Substitutions in a minibinder against Cmr5

The target is the CRISPR type III-B/RAMP module-associated protein Cmr5 from Exiguobacterium.

Target sequence: MNTLHSIDQLRAGFSYDAIQIAKESSAKQSEVKSYIKKMPLLIKTNGLAQTLAFYRAKGTGSKSYQIVYEMLSTWFRAETPFKMMTTEDGFLEQVIRLDTRQYMLLTDETILLLNWLRRFADIELKKEG

Starting binder sequence: SLESLEKSEKEAKKILKKAIKEVKKVDNISEAFRILMKYIKEARKVNPDYRPDLKEIFKELKK

Backbone model:
């Protein structure tokens, strides 16, 4: 019988794999680290939807913004208790249609995931240079 | 057993080889990210302790 995993263990596992992919990808590691670390403050200041819109817009010209946006998009489509997004629609488009309760839950979960992403980014991703 | 572990690791590596083929078909980092996450999850269903060598995978993508 397999051991059940807490949602926090699932966040950690996903975040580890996401950072390992980013580390070896063509995205610039220092930028990925920076954009992960800045995101919680941007969410607190401007709200989740505005922050996601900013990252997606920047992602058209930056692989680093694009991969961070995709980490969140993929998490919320994964088969976890926090699966809140379908694959048929765009991530941001679905976020802006959430009711208030769902939006607050998504915001809280995003912050929790970013804490794990930040921890692994600090360990695995290079600073500027 | 050691033989069983070697078989499951070999099967997991086959799954990741499929990932390489699919990632080579895309030129978008978001699609590449989604494909790799999908296949890492599939490989771990076969071998829960599998640690893919992402350096090797990305090296193969440059060929």
């Amino acid at each position: 019988m397999n051991t059940l995993h807490s949602i926090d263990q699932l966040r950690a596992g996903f975040s580890y794999d996401a950072i390992q992919i980013a580390k070896e990808s063509s995205a610039k590691q220092s930028e990925v680290k920076s954009y992960i670390k800045k995101m919680p403050l941007l969410i607190k200041t401007n709200g989740l939807a505005q922050t996601l819109a900013f990252y997606r817009a920047k992602g058209t010209g930056s692989k680093s913004y694009q991969i961070v946006y995709e980490m969140l998009s993929t998490w919320f489509r994964a088969e976890t208790p926090f699966k809140m997004m379908t694959t048929e629609d765009g991530f941001l488009e679905q976020v802006i249609r959430l009711d208030t309760r769902q939006y607050m839950l998504l915001t809280d979960e995003t912050i929790l995931l970013l804490n794990w992403l930040r921890r692994f980014a600090d360990i695995e991703l290079k600073k500027e240079g | 057993s050691l033989e069983s572990l070697e078989k499951s690791e070999k099967e997991a590596k086959k799954i990741l080889k499929k990932a390489i083929k699919e990632v080579k078909k895309v030129d978008n980092i978001s699609e590449a990210f989604r494909i790799l996450m999908k296949y890492i999850k599939e490989a771990r269903k076969v071998n829960p302790d599998y640690r893919p060598d992402l350096k090797e995978i990305f090296k193969e993508l440059k060929k």

All structures and outcomes here are computed predictions, with no confirmation by experiment.

Does combining S30W and K55L in the starting binder improve predicted binding, or is it a liability? It's a liability. S30, in the binder's second helix, hydrogen-bonds to target Q66 and rests against E70, while K55, in the third helix, lies against target E24. The new design docks differently, with W30 on target L10, G13, F14 and W75, and L55 on target K63, Q66 and I67. Replacing polar side chains with hydrophobic ones may encourage this less favorable arrangement. The starting binder remains the parent sequence.

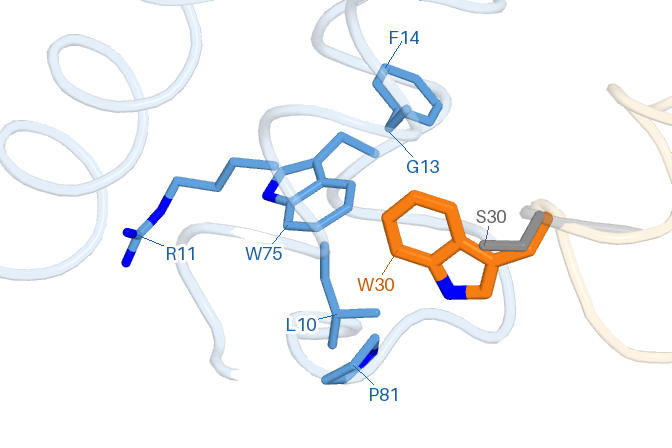
S30W near target L10, F14 and W75, with the old binder laid onto the new pose; in close-ups the old side chain is gray, the new one orange and target residues blue. The close-ups each come from a single predicted structure, whose polar contacts are dashed; only those that persist from model to model count as bonds in the text.

Up, down or flat: how does F33Y affect predicted binding? Down, by a wide margin. F33, in the second helix, sits among target A18, I21, I67, E70, M71 and T74, a largely nonpolar pocket. With tyrosine, the binder can no longer be placed reliably on the target. The added hydroxyl probably lacks either room or a hydrogen-bond partner there, so F33 stays.

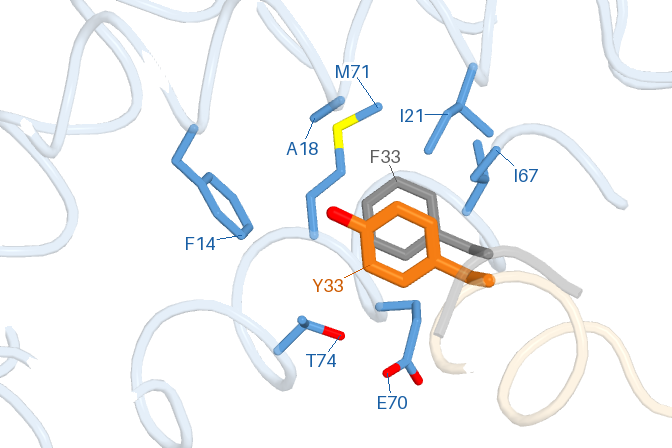
F33Y among target A18, I21, I67 and M71, with the variant laid onto the earlier pose.

What are S30N and F58Y together likely to do to binding? Likely diminish it greatly. In the parent sequence, S30 bonds to target Q66, and F58 in the third helix covers target I21, E24 and S25. The variant has no dependable docked structure. Asparagine changes the hydrogen-bond geometry and tyrosine makes the ring more polar, but their effects cannot be separated. Neither is kept.

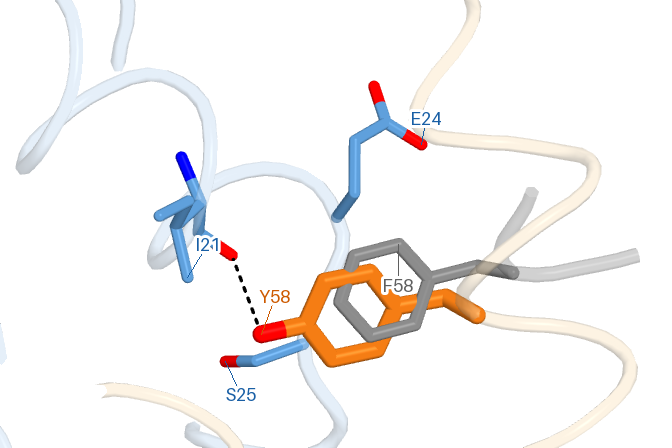
F58Y beside target I21, E24 and S25.

Imagine a design that differs from the parent sequence only by L54G. How would its affinity compare? It is predicted to be lower. L54, in the third helix, fits against target Q20, I21 and E24. Glycine offers only a backbone hydrogen bond to Q20, and binder F58 also loses touch with target S25. The lost side-chain packing, perhaps with a more flexible helix, seems to outweigh that bond. Leucine stays.

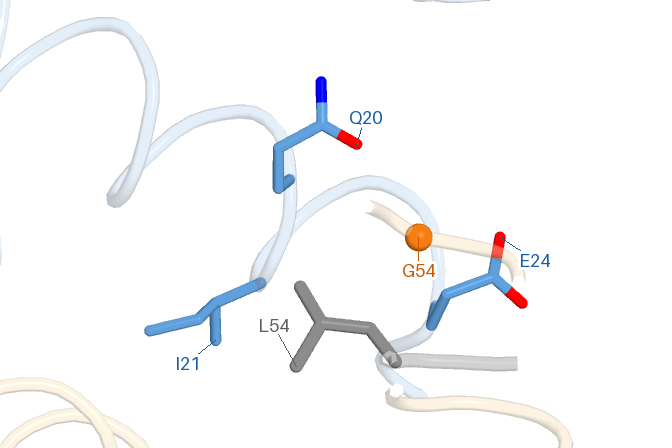
L54G beside target Q20, I21 and E24.

Is the pairing of R34K and F58D expected to help binding or to hurt it? To hurt it severely. R34, in the second helix, forms a salt bridge with target E70, and F58 lies over target I21 and E24. After the substitutions, no convincing complex emerges. Lysine keeps the positive charge, whereas aspartate removes an aromatic ring and brings a negative charge near E24. That makes F58D the likelier cause, though it is not tested alone. Both are dropped.

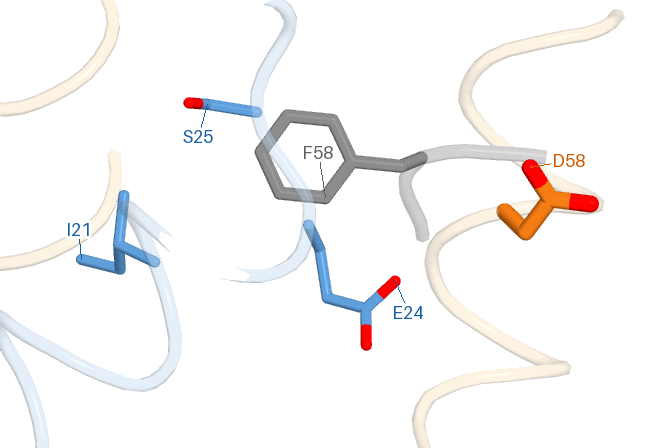
F58D near target I21, E24 and S25, with the variant laid onto the earlier pose.

Does predicted binding go up, go down or stay flat with L36E and I40F? It goes far down. Both original residues belong to the second helix and press on target I21, and the variant fails to settle into a reliable binding position. A charged glutamate could be costly against that hydrophobic side chain, and phenylalanine could crowd it. Either may be responsible, and the parent sequence is unchanged.

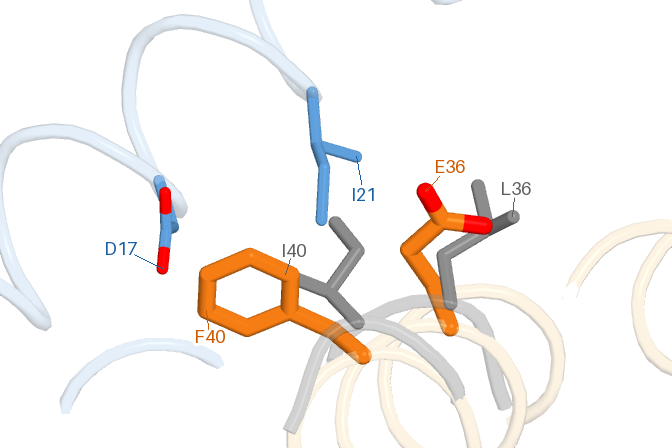
L36E and I40F near target D17 and I21, with the variant laid onto the earlier pose.

What is K41R likely to do to binding? Likely enhance it. K41, in the second helix, only grazes E79 in a target loop, while arginine lies properly against it. Its longer reach and broad, positively charged tip plausibly suit this acidic neighbor. The gain comes even though binder S30 loses its hydrogen bond to target Q66. This design becomes the parent sequence.

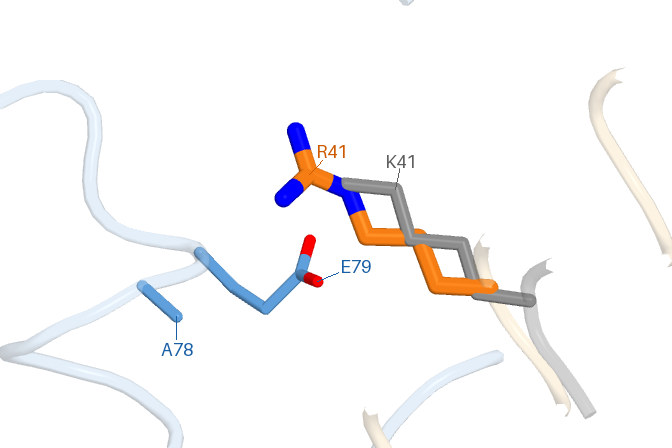
K41R beside target A78 and E79.

Suppose the new parent sequence receives only R41V. How would the affinities compare? The variant's is predicted to be lower. Arginine reaches target E79, but the short, uncharged valine makes no lasting contact with the target, and binder F58 comes away from target I21. Length and positive charge both appear useful here, and valine is also less suited to a helix. R41 is retained.

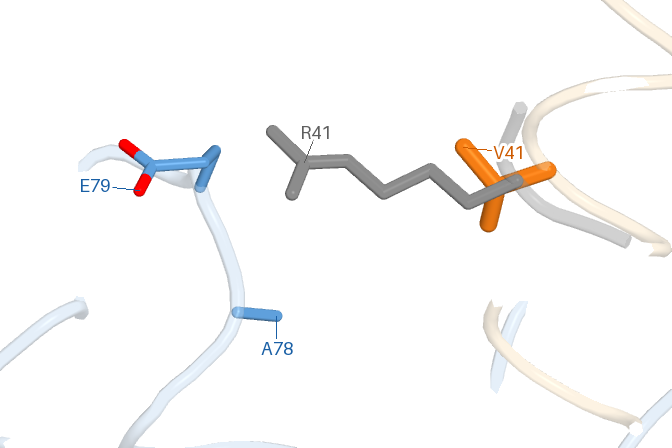
R41V beside target A78 and E79.

Do R41K and L54W together improve predicted binding, or are they a liability? They improve it. The restored lysine forms a salt bridge with target E79, where arginine had simply rested against it. W54 meets target Q20 and I21, just as leucine does in the parent sequence, but its broad ring presumably covers them more fully. This design becomes the parent sequence. Since position 41 is back to lysine, L54W is the sole difference from the starting binder and accounts for the gain over it.

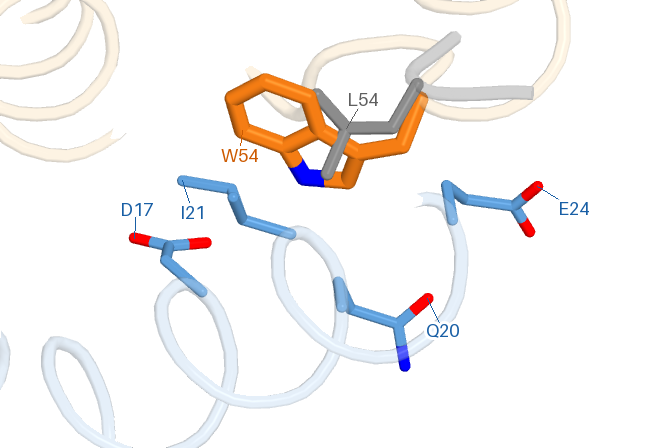
L54W beside target D17, Q20, I21 and E24.

Up, down or flat: where do I29A and K41R take predicted binding? Sharply down. I29, in the second helix, nestles against target K63, Q66 and I67, whereas alanine merely brushes Q66. Binder F33 also loses contact with target F14. Arginine preserves the salt bridge to target E79 and adds packing there, so the missing bulk at position 29 is the more plausible cause. Neither substitution is kept.

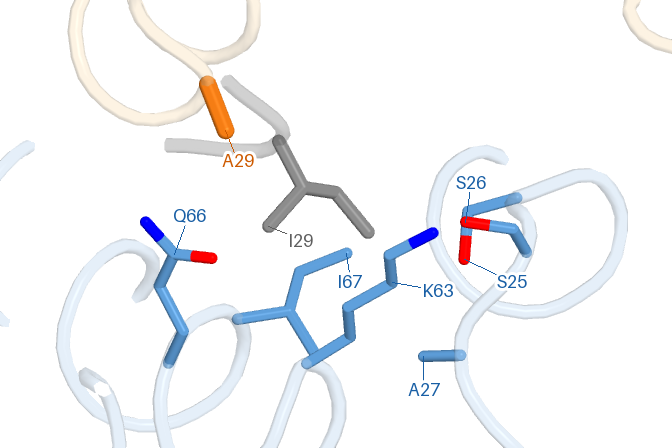
I29A near target A27, K63, Q66 and I67.

What is K41R alone likely to do, now that the parent sequence carries W54? Likely nothing much. Arginine keeps lysine's salt bridge with target E79, leans on that residue and adds a hydrogen bond to the backbone of target A78. These extras bring no clear gain, perhaps because lysine already supplies the charge pairing in this background. K41 stays, and the result points to I29A as the source of the previous loss.

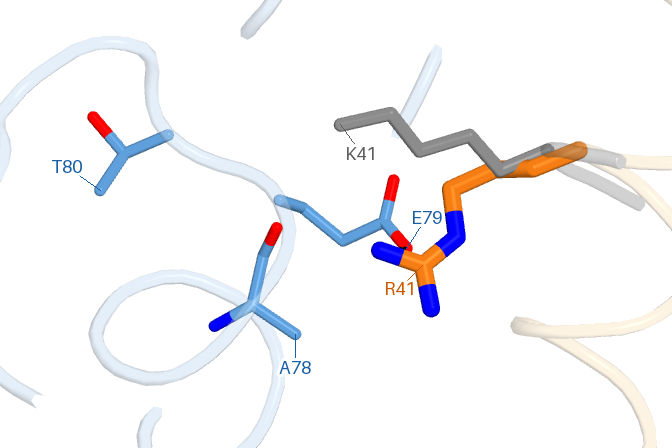
K41R beside target A78, E79 and T80.

Picture a design differing from the parent sequence only by K45E. How would its affinity compare? It is predicted to be roughly unchanged. Position 45 lies in the second helix, and neither lysine nor glutamate engages the target consistently, which probably explains why reversing the charge matters so little. The substitution is not adopted.

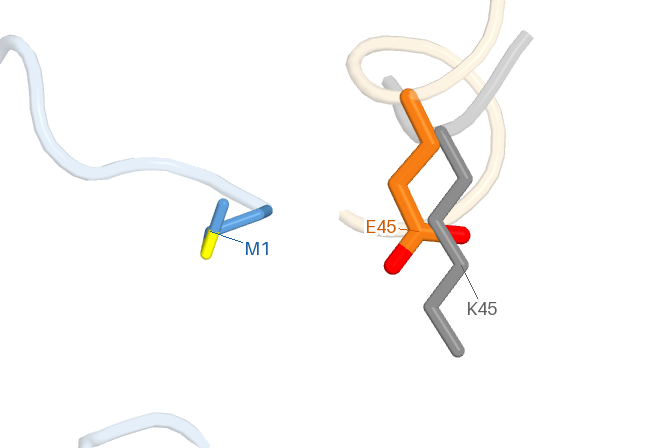
K45E, shown with target M1.

Is K45E combined with W54I an improvement in predicted binding, or a liability? A liability. Position 45 again stays clear of the target. Isoleucine keeps tryptophan's contacts with target Q20 and I21 and also touches E24, but has less surface to offer. Because K45E is neutral alone, suspicion falls on W54I. The parent sequence stands.

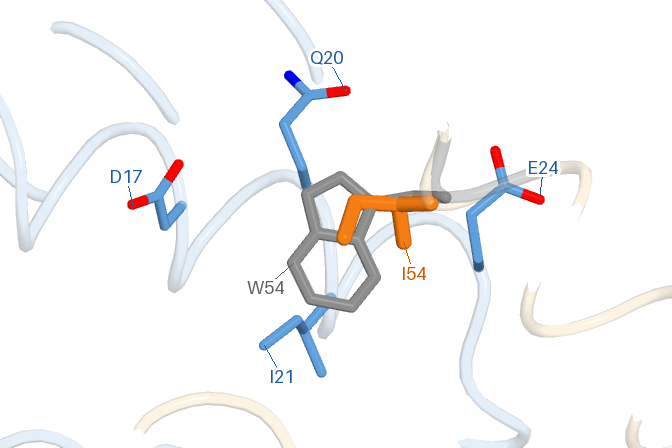
W54I, from the design with K45E, beside target Q20, I21 and E24.

With W54I by itself, is predicted binding up, down or flat? Down, showing that this substitution is enough to cause a loss. I54 again touches target Q20, I21 and E24, so reaching an additional residue does not guarantee a better interface. A compact, branched side chain probably covers Q20 and I21 less well than the flat indole ring. W54 stays.

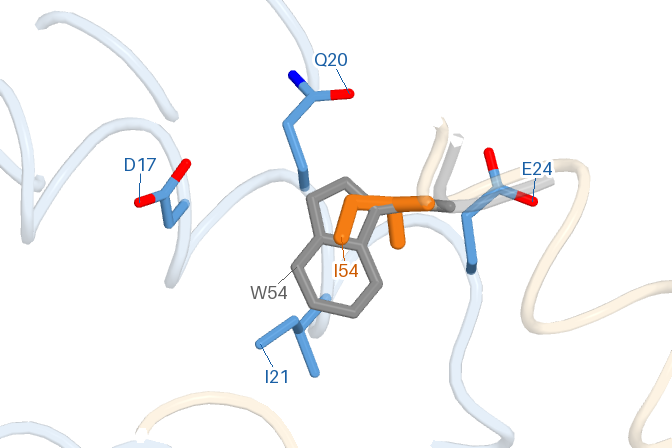
W54I beside target D17, Q20, I21 and E24.

What are I29A and W54I together likely to do to binding? Likely diminish it greatly. A29 makes a backbone hydrogen bond to target Q66 but gives up isoleucine's packing against target K63, Q66 and I67. I54 takes the ring's place on target Q20 and I21 and extends to E24. The loss exceeds that of W54I alone, suggesting that the bond is a poor replacement for hydrophobic bulk. Both are discarded.

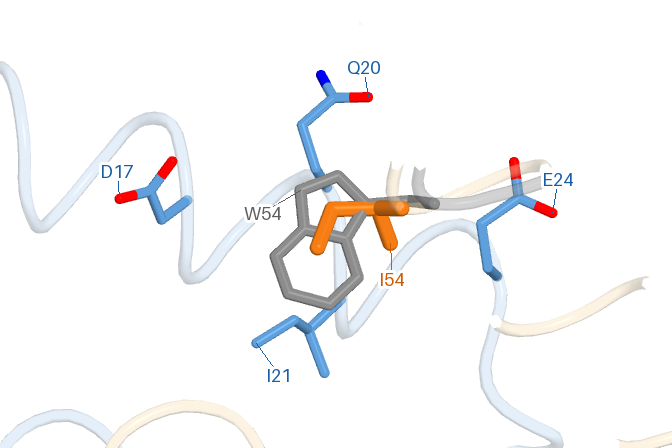
W54I, from the design with I29A, beside target Q20, I21 and E24.

Consider a binder carrying W54I and K63S. How would its affinity compare with the parent sequence's? It is predicted to be lower. The binder's K63 is its last residue, outside the helices, and neither it nor serine holds any regular contact with the target. I54 once more sits on target Q20, I21 and E24. The decline resembles that of W54I alone, so K63S appears to add little. Neither is carried forward.

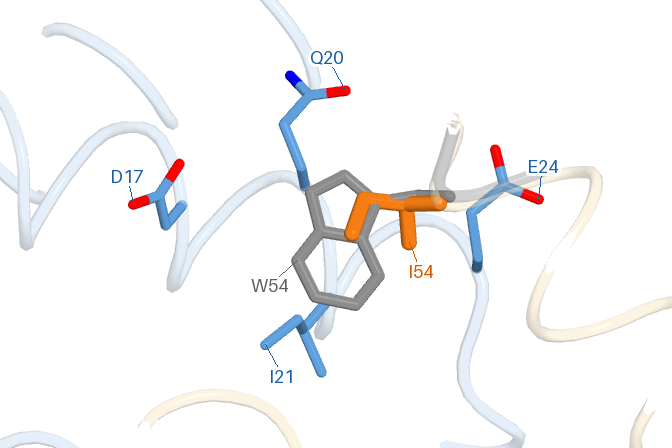
W54I, from the design with K63S, beside target Q20, I21 and E24.

Do I29A and D49N improve predicted binding, or are they a liability? They are a large liability. Position 49, in a binder loop, has no persistent target contact as aspartate or asparagine. A29 again trades packing on target K63, Q66 and I67 for a backbone hydrogen bond to Q66. I29A is never tested alone, but every design containing it falls steeply, which strongly implicates it. The parent sequence is kept.

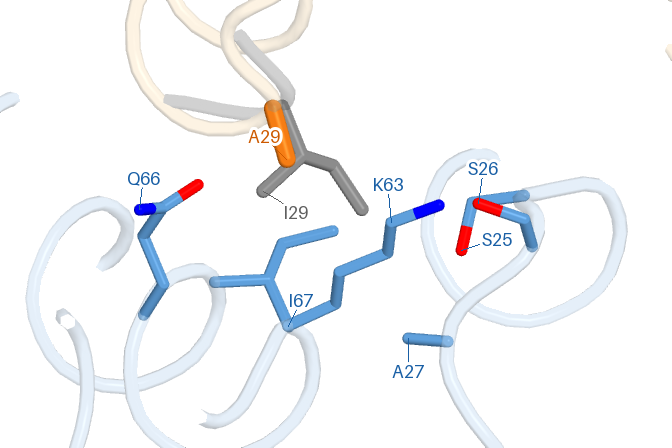
I29A near target S25, A27, K63, Q66 and I67.

The best design overall is the starting binder with L54W. It has a confidently modelled interface and is predicted to bind far better than the start.

Final binder sequence: SLESLEKSEKEAKKILKKAIKEVKKVDNISEAFRILMKYIKEARKVNPDYRPDWKEIFKELKK

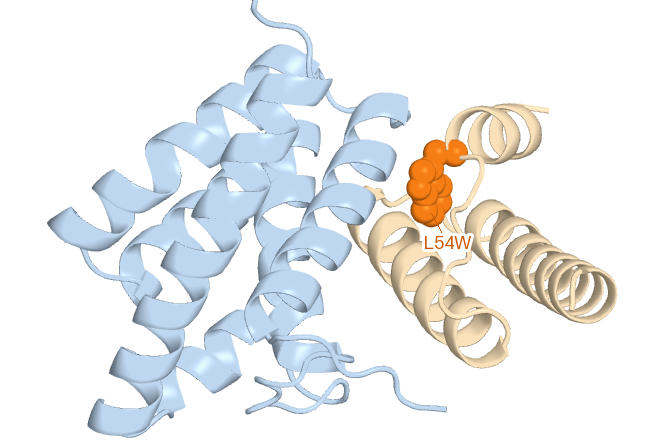
The final complex, with the target pale blue, the binder pale orange and the side chain that differs from the start as orange spheres.

For this target, the predictions favor a hydrophobic face on the binder's second and third helices. Position 33 suits phenylalanine, without a hydroxyl, in the pocket around target A18, I21, I67 and M71. Position 29 appears to need a substantial aliphatic side chain against target K63, Q66 and I67. Position 54 does best with tryptophan over target Q20 and I21, and less well with leucine, isoleucine or glycine. Binder L36, M37, I40 and F58 complete the face around target D17 and I21, and are best retained, although M37 is never varied and the others change only in pairs.

Around that face, the predictions favor a long, positive residue at position 41 for target E79, with lysine and arginine comparable once W54 is present. Binder R34 and R44 form salt bridges with target E70 and D17, S30 bonds to target Q66, and K55 rests on target E24, though their individual contributions are not established. Position 45 tolerates a charge reversal. The changes to avoid are shrinking the side chains at 29, 41 or 54, adding charge or polarity to the hydrophobic face, and making 30 and 55 hydrophobic together.